# Side-chain changes in a minibinder against a bacterial peptidyl-prolyl isomerase

A loop methionine stands out at this site on a bacterial peptidyl-prolyl cis-trans isomerase, meeting several residues of the starting 74-residue minibinder. Nearby lie two arginines and a largely aromatic patch. Structures and outcomes here are computed, not measured: shifts in binding reflect how a structure prediction model rates each variant's interface.

Target sequence: MGFIQDPLYTPTYEVIGDEVAVFDTSRGTIRVRLDGDGAPVHVANFCELATGGFYDGLKFHRYVPGFVIQGGCPNTREMSPEDVAAGRVGPTGRPGTGGPGYRIREEYSTNPRNSHEDRALAMARSMDPNSAGSQFYFCLGPQHGLDSGYTVFGQTVEGGDVIGELRQGDVINAVRIEHERA

Starting binder: MKFTKEDIEILKEALEEAKDFTDIDDVKKVIIRRFGLSLDEYNVKFFPLQGILKDAVYEKKGIDIVEVVEKYLK

Backbone model:
């Protein structure tokens, strides 16, 4: 993103509070309990994108050992896994520079439980605190240096080992939303 | 994660020292050293800039990471 900012958006997905994100990845399945109480806007946004198929076919594009594994950039959609793994630029732009055409407000400042635990699911952003869109990351170990600046909106309940195996180029086949209380 | 005016000058010096480097890991080492950071502190401080930094190193594009950072000092 250059100096022109996408508009702020309030997602319309109705957060119930029992949402579980189920990532079907090239390395296996990851199940993440979403925190609709602490980060309702982030959870609504993620669920809206996931159920709309936004994440289907995207690749994880940024691996930092011992820190994070990041995905959710739409610029990876038309790239092969191999090209993303090699750090190449795709036909719609560089992995990491794309989003959903809007941004959402931060929720780390209003959630006293915002905490980057091992295998937490959190939202990436640019320098503006209110610039989160579609890109997310999983923590590879605790990352509490991020607690005061990045919104955590989920915690992994299954597939923590799969997260540890993810690398650049690994594919998100689909993300589904399940409900624990159904 | 805040960048001060002093941080901008340090970043300029780091990028000038590393201007001919072709590997992001070598540029990262220069930044870490000049800022006096641990790896963990670097990861947090530069988290929103890592993609732009890769562009500056690997593509040699006209993207000015200093200019991007300066935009958010206010």
């Amino acid at each position: 993103m250059g100096f022109i900012q996408d508009p702020l958006y309030t997602p319309t997905y109705e957060v119930i509070g029992d949402e579980v994100a189920v990532f079907d990845t090239s390395r296996g399945t990851i199940r993440v309990r979403l925190d609709g109480d602490g980060a309702p806007v982030h959870v609504a946004n993620f669920c809206e994108l996931a159920t709309g198929g936004f994440y289907d076919g995207l690749k994880f594009h940024r691996y930092v050992p011992g820190f994070v594994i990041q995905g959710g950039c739409p610029n990876t959609r038309e790239m092969s896994p191999e090209d993303v793994a090699a750090g190449r630029v795709g036909p719609t732009g560089r992995p990491g520079t794309g989003g959903p055409g809007y941004r959402i407000r931060e929720e780390y400042s209003t959630n006293p439980r915002n905490s980057h635990e091992d295998r937490a699911l959190a939202m990436a952003r640019s320098m503006d605190p209110n610039s989160a869109g579609s890109q997310f990351y999983f923590c590879l170990g605790p990352q509490h240096g991020l607690d005061s600046g990045y919104t955590v909106f989920g915690q992994t309940v299954e597939g923590g080992d799969v997260i540890g195996e993810l690398r650049q180029g690994d594919v998100i086949n689909a993300v589904r939303i399940e409900h624990e209380r159904a | 994660m805040k960048f001060t005016k002093e941080d901008i000058e340090i970043l300029k010096e780091a990028l000038e020292e590393a201007k001919d480097f072709t590997d992001i890991d070598d540029v990262k080492k220069v930044i870490i050293r000049r800022f006096g950071l641990s790896l963990d502190e670097y990861n947090v401080k530069f988290f929103p800039l890592q993609g732009i930094l890769k562009d500056a190193v690997y593509e040699k594009k006209g993207i000015d990471i200093v200019e991007v950072v300066e935009k958010y000092l206010k």

Each mutant is compared with the parent, the best design up to that point. Changes are always in the binder.

## F47M + P48K

In helix 3, Phe47 contacts the target's Phe67, Val68, Tyr137, Leu146 and Tyr150, and its backbone hydrogen-bonds to Arg62. Pro48 rests against target Ser126 and Met127. By the model, the mutant is far less likely to bind, and it has no reliable placement. Either the lost ring or the long, charged lysine could be responsible.

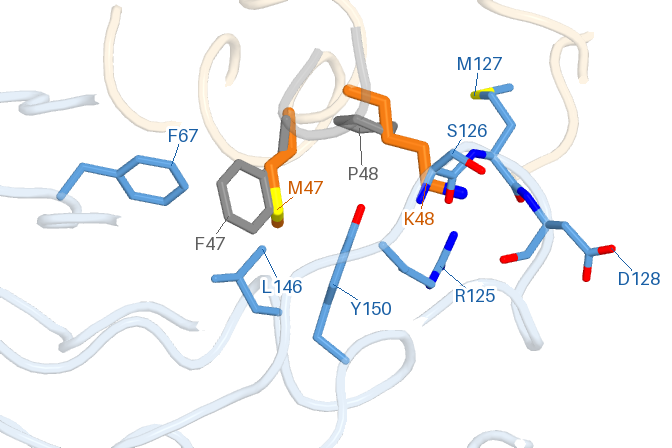
F47M + P48K laid onto the parent's pose near target Phe67, Met127 and Tyr150, with old side chains gray, new ones orange and target residues blue. These views use one predicted model apiece and draw its polar contacts as dashes; the description keeps to bonds found in a majority of the models.

## L49T

Leu49, in helix 3, lies against target Met127. Predicted binding is essentially unchanged, and the parent stays. Threonine only grazes the methionine, so full leucine contact appears dispensable here.

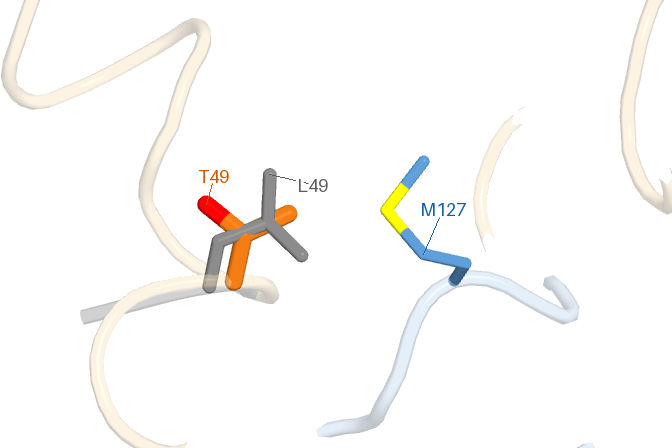
L49T beside target Met127.

## F47Y + D55S

Phe47 occupies the aromatic patch, while Asp55, also in helix 3, forms a salt bridge with target Arg94. The model finds this mutant much less likely to bind and cannot position it with confidence. The added hydroxyl may fit poorly, and serine removes a charge, but the two effects are not separated.

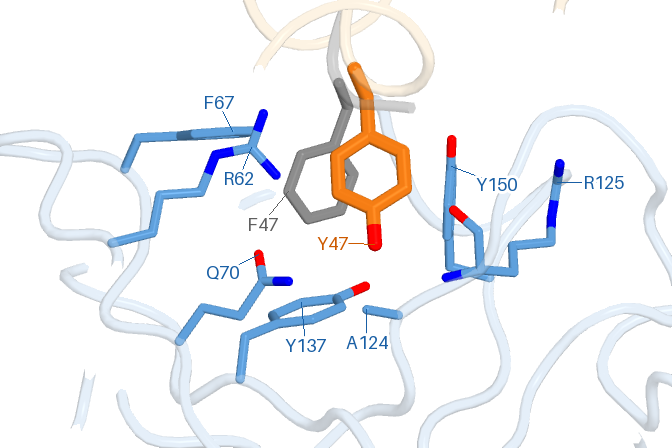
F47Y laid onto the parent's pose near target Arg62, Phe67, Tyr137 and Tyr150.

## L49Y + Y72H

Both Leu49 and helix 4's Tyr72 touch target Met127, and Tyr72 also reaches Asp128. Binding becomes less likely in the model, with no dependable pose. A bulkier residue at 49 or a smaller, more polar ring at 72 might disturb the packing around the methionine.

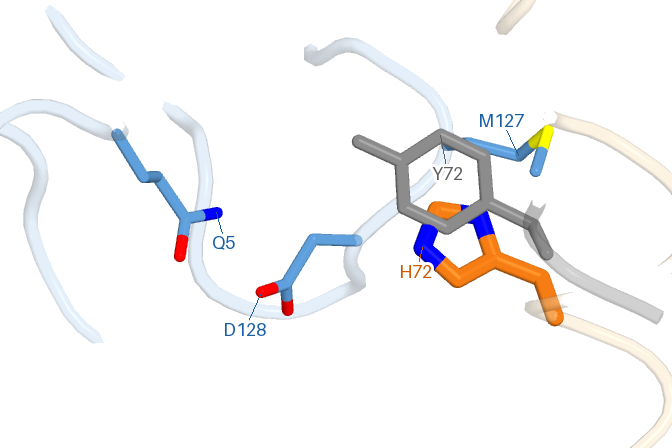
Y72H with target Met127 and Asp128.

## F47L + K71E

Phe47 has its ring in the patch, whereas Lys71, in helix 4, makes no lasting target contact. The predicted likelihood of binding drops sharply, and the placement is uncertain. Losing the ring is the more plausible cause, although the charge reversal may contribute.

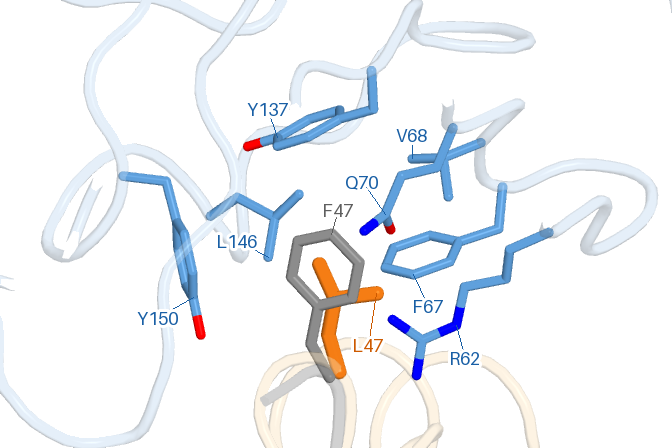
F47L laid onto the parent's pose among target Phe67, Val68, Tyr137, Leu146 and Tyr150.

## P48A

Pro48 sits against the target loop at Ser126 and Met127. This mutant is far more likely to bind, by the model, and becomes the parent. Alanine keeps both contacts, while binder Gln50 loses its hydrogen bond to target Arg62. The contacts do not explain the gain; alanine may suit the helix better, since it restores the backbone NH that proline lacks.

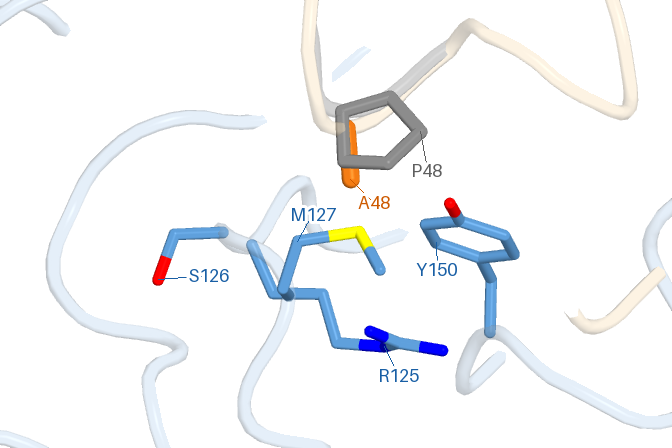
P48A beside target Ser126, Met127 and Tyr150.

## K54E

Lys54, in helix 3, just brushes target Arg94. The model rates the mutant more likely to bind, and K54E is carried forward. Glutamate makes only light contact with Arg94 and Pro95, so the benefit probably comes from replacing a positive charge with a negative one near the target's arginines.

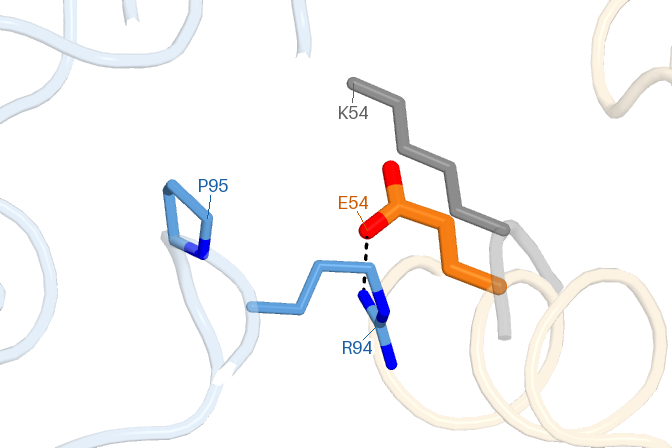
K54E near target Arg94 and Pro95.

## V44A

Val44, in helix 3, covers Gly145 and Leu146 on a target helix. With alanine, the design is predicted to be less likely to bind. The shorter side chain retains Gly145 but loses Leu146, presumably giving up useful hydrophobic contact.

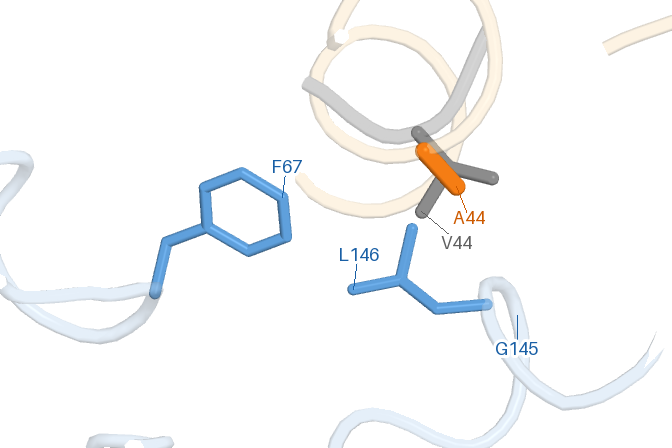
V44A with target Phe67, Gly145 and Leu146.

## Q50V + D55Q

In helix 3, Gln50 leans on target Arg62 and Asp55 pairs with Arg94. The pair of changes makes binding far less likely in the model and leaves the pose unresolved. Neutral glutamine cannot preserve the salt bridge, a possible cause that this mutant does not isolate.

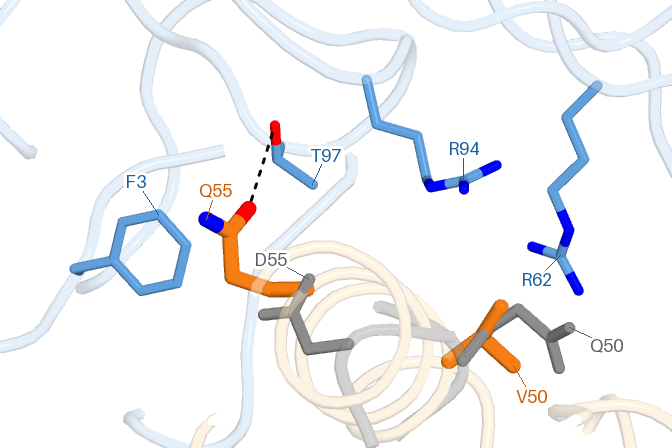
Q50V + D55Q near target Arg62, Arg94 and Thr97.

## Q50V + V68I

Gln50 contacts target Arg62, and the binder's Val68, in helix 4, contacts Met127. By the model, binding is more likely, and both changes enter the parent. Each new residue keeps its predecessor's partner, so the contacts do not show which helps. Valine is evidently acceptable at 50, which points to D55Q as the liability in the previous mutant.

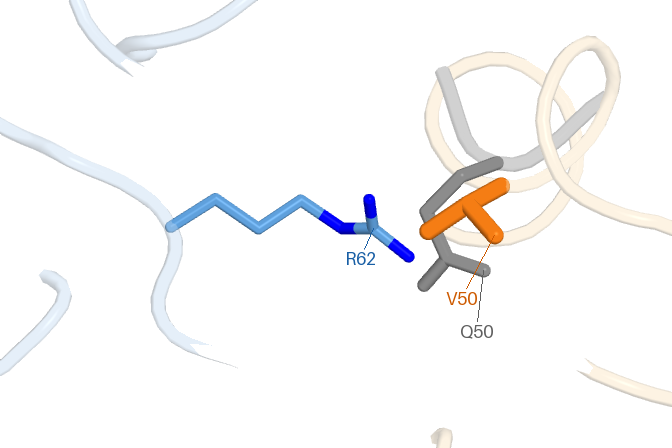
Q50V against target Arg62.

## L49N

Leu49 is one of the binder residues surrounding target Met127. The model judges the asparagine mutant much less likely to bind. Asn49 still touches Met127, but binder Ile68 loses that contact and Tyr72 loses one with target Pro129. A polar amide may unsettle this cluster in a way that threonine, which has a methyl group, does not, although threonine was tried in an earlier parent.

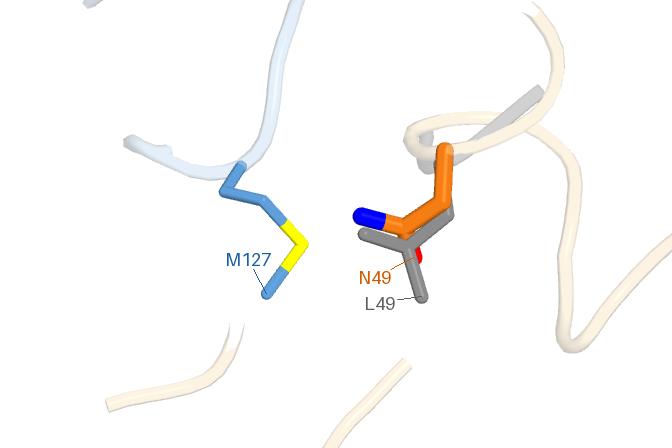
L49N beside target Met127.

## V69A

Val69, in helix 4, makes only glancing contact with target Met127. The computed likelihood of binding falls. Alanine has no persistent target contact, and binder Tyr72 parts from Pro129, suggesting that valine helps position its neighbours.

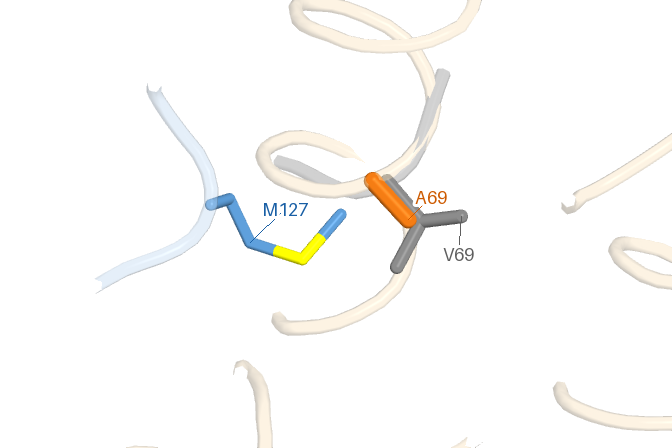
V69A near target Met127.

## V69L

The same Val69, at the margin of target Met127, now becomes leucine. This mutant is less likely to bind, according to the model. Leu69 and binder Met1 both engage Met127, and Tyr72 gains a hydrogen bond to the backbone of target Asp128 but again loses Pro129. That shared loss suggests that valine's size sets a packing arrangement which added contacts do not replace.

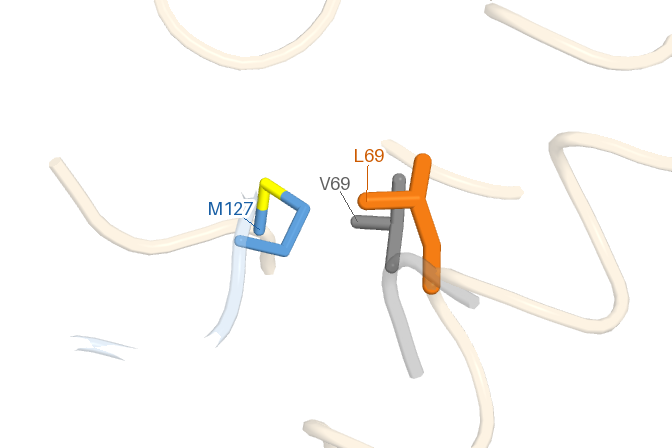
V69L near target Met127.

## F21S + V50E

Phe21, in a binder loop, has no stable target contact, while Val50 rests on target Arg62. The mutant is about as likely to bind as the parent, by the model, and is not kept. Glu50 forms a salt bridge with Arg62, and binder Phe3 gains contact with Met127. These additions may be worth little, or F21S may offset them.

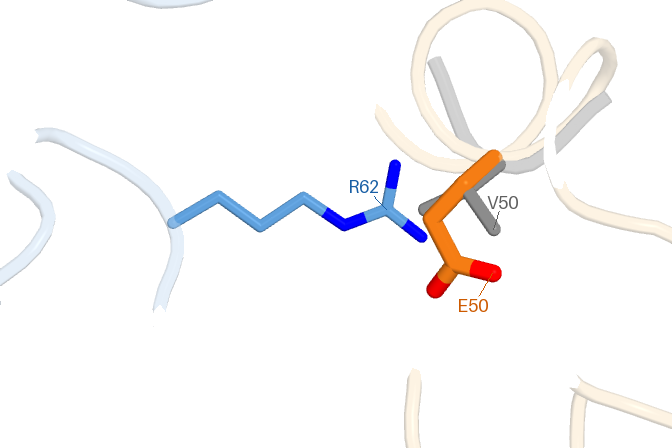
V50E beside target Arg62.

## F47V

In this parent, Phe47 touches target Arg62, Phe67, Val68, Tyr137, Leu146 and Tyr150. Valine leaves the design far less likely to bind in the model, without a trustworthy pose. This single change isolates position 47, where a short, branched side chain probably cannot span the patch as the ring does.

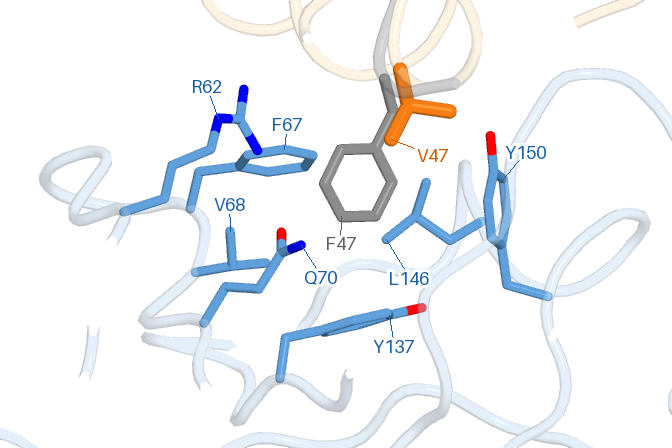
F47V laid onto the parent's pose among target Arg62, Phe67, Val68, Tyr137, Leu146 and Tyr150.

## D55P

Asp55 holds its salt bridge to target Arg94. The model makes the mutant much less likely to bind and finds no convincing placement. Proline removes the charge and may also distort helix 3. The serine and glutamine mutants lack that charge too, consistent with a role for the acid.

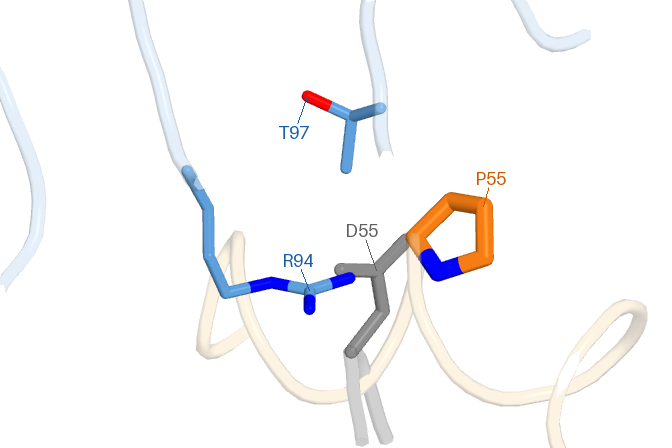
D55P laid onto the parent's pose near target Arg94 and Thr97.

## D25E + G51D

Neither Asp25, in helix 2, nor Gly51, in helix 3, contacts the target consistently. Together the changes make the design more likely to bind, by the model, and both are retained. Asp51 forms a salt bridge with target Arg62 and touches Gly96, while Glu25 still has no steady partner. The new charge pair is the likelier explanation, though G51D is not tested alone.

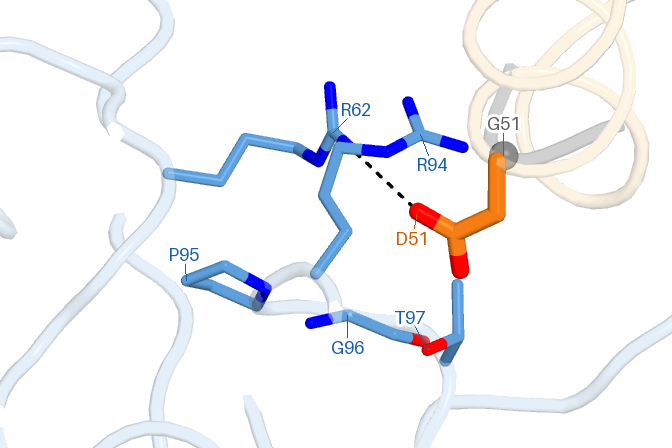
G51D among target Arg62, Arg94 and Gly96.

## I68V

The binder's Ile68 lies against target Met127. Reverting it makes no appreciable difference to predicted binding, and the parent stays. Valine keeps the contact, suggesting that Q50V supplied the earlier joint gain, although the surrounding design has since changed.

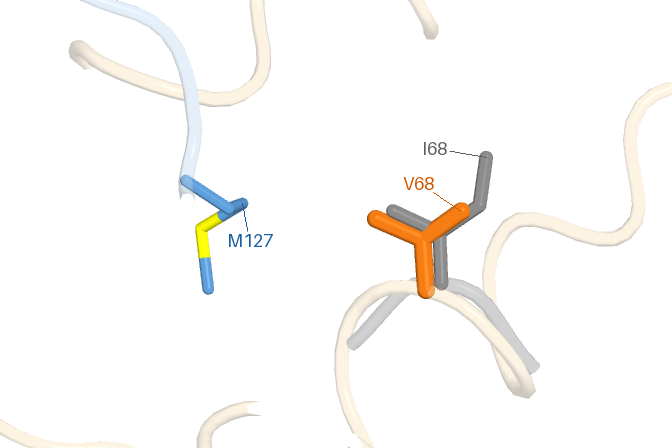
I68V beside target Met127.

## The resulting design

The best design carries D25E + P48A + Q50V + G51D + K54E + V68I. By the model, it is far more likely to bind than the starting design, and its interface is predicted with confidence. In this complex, binder Glu54 forms a salt bridge with target Arg62, and the backbone of Ala48 hydrogen-bonds to target Tyr150.

Final binder: MKFTKEDIEILKEALEEAKDFTDIEDVKKVIIRRFGLSLDEYNVKFFALVDILEDAVYEKKGIDIVEIVEKYLK

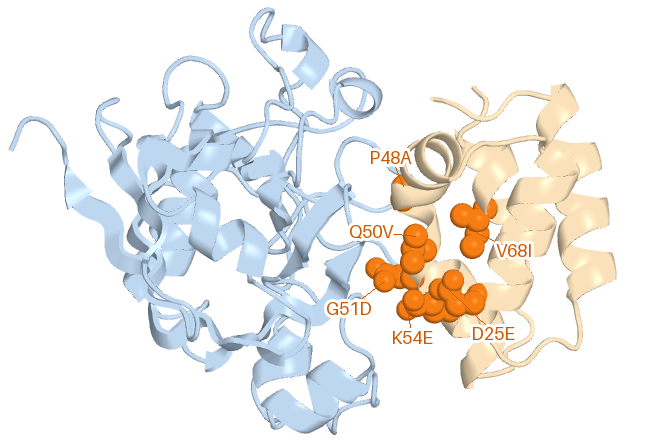
The whole final complex, with the target pale blue, the binder pale orange and side chains that differ from the start as orange spheres.

## What the target asks of a binder

The predictions favor phenylalanine at binder position 47, set against the target's Phe67, Val68, Tyr137, Leu146 and Tyr150, with Val44 covering Leu146 alongside. Every mutant that replaces Phe47 fares far worse, although only valine is tested alone.

Around target Met127, they favor alanine over proline at binder position 48, leucine at 49 (threonine is tolerated in the starting design), valine or isoleucine at 68, and valine at 69. The better designs also keep Tyr72 against target Pro129.

Toward the target's arginines, they favor acids: binder Asp51 and Glu54 face Arg62, while Asp55 and the untested Glu59 face Arg94. Valine suffices at 50, where an acid shows no clear benefit.

The predictions argue against losing the ring at 47 or the acid at 55, placing asparagine at 49, shrinking Val44, or making Val69 either larger or smaller.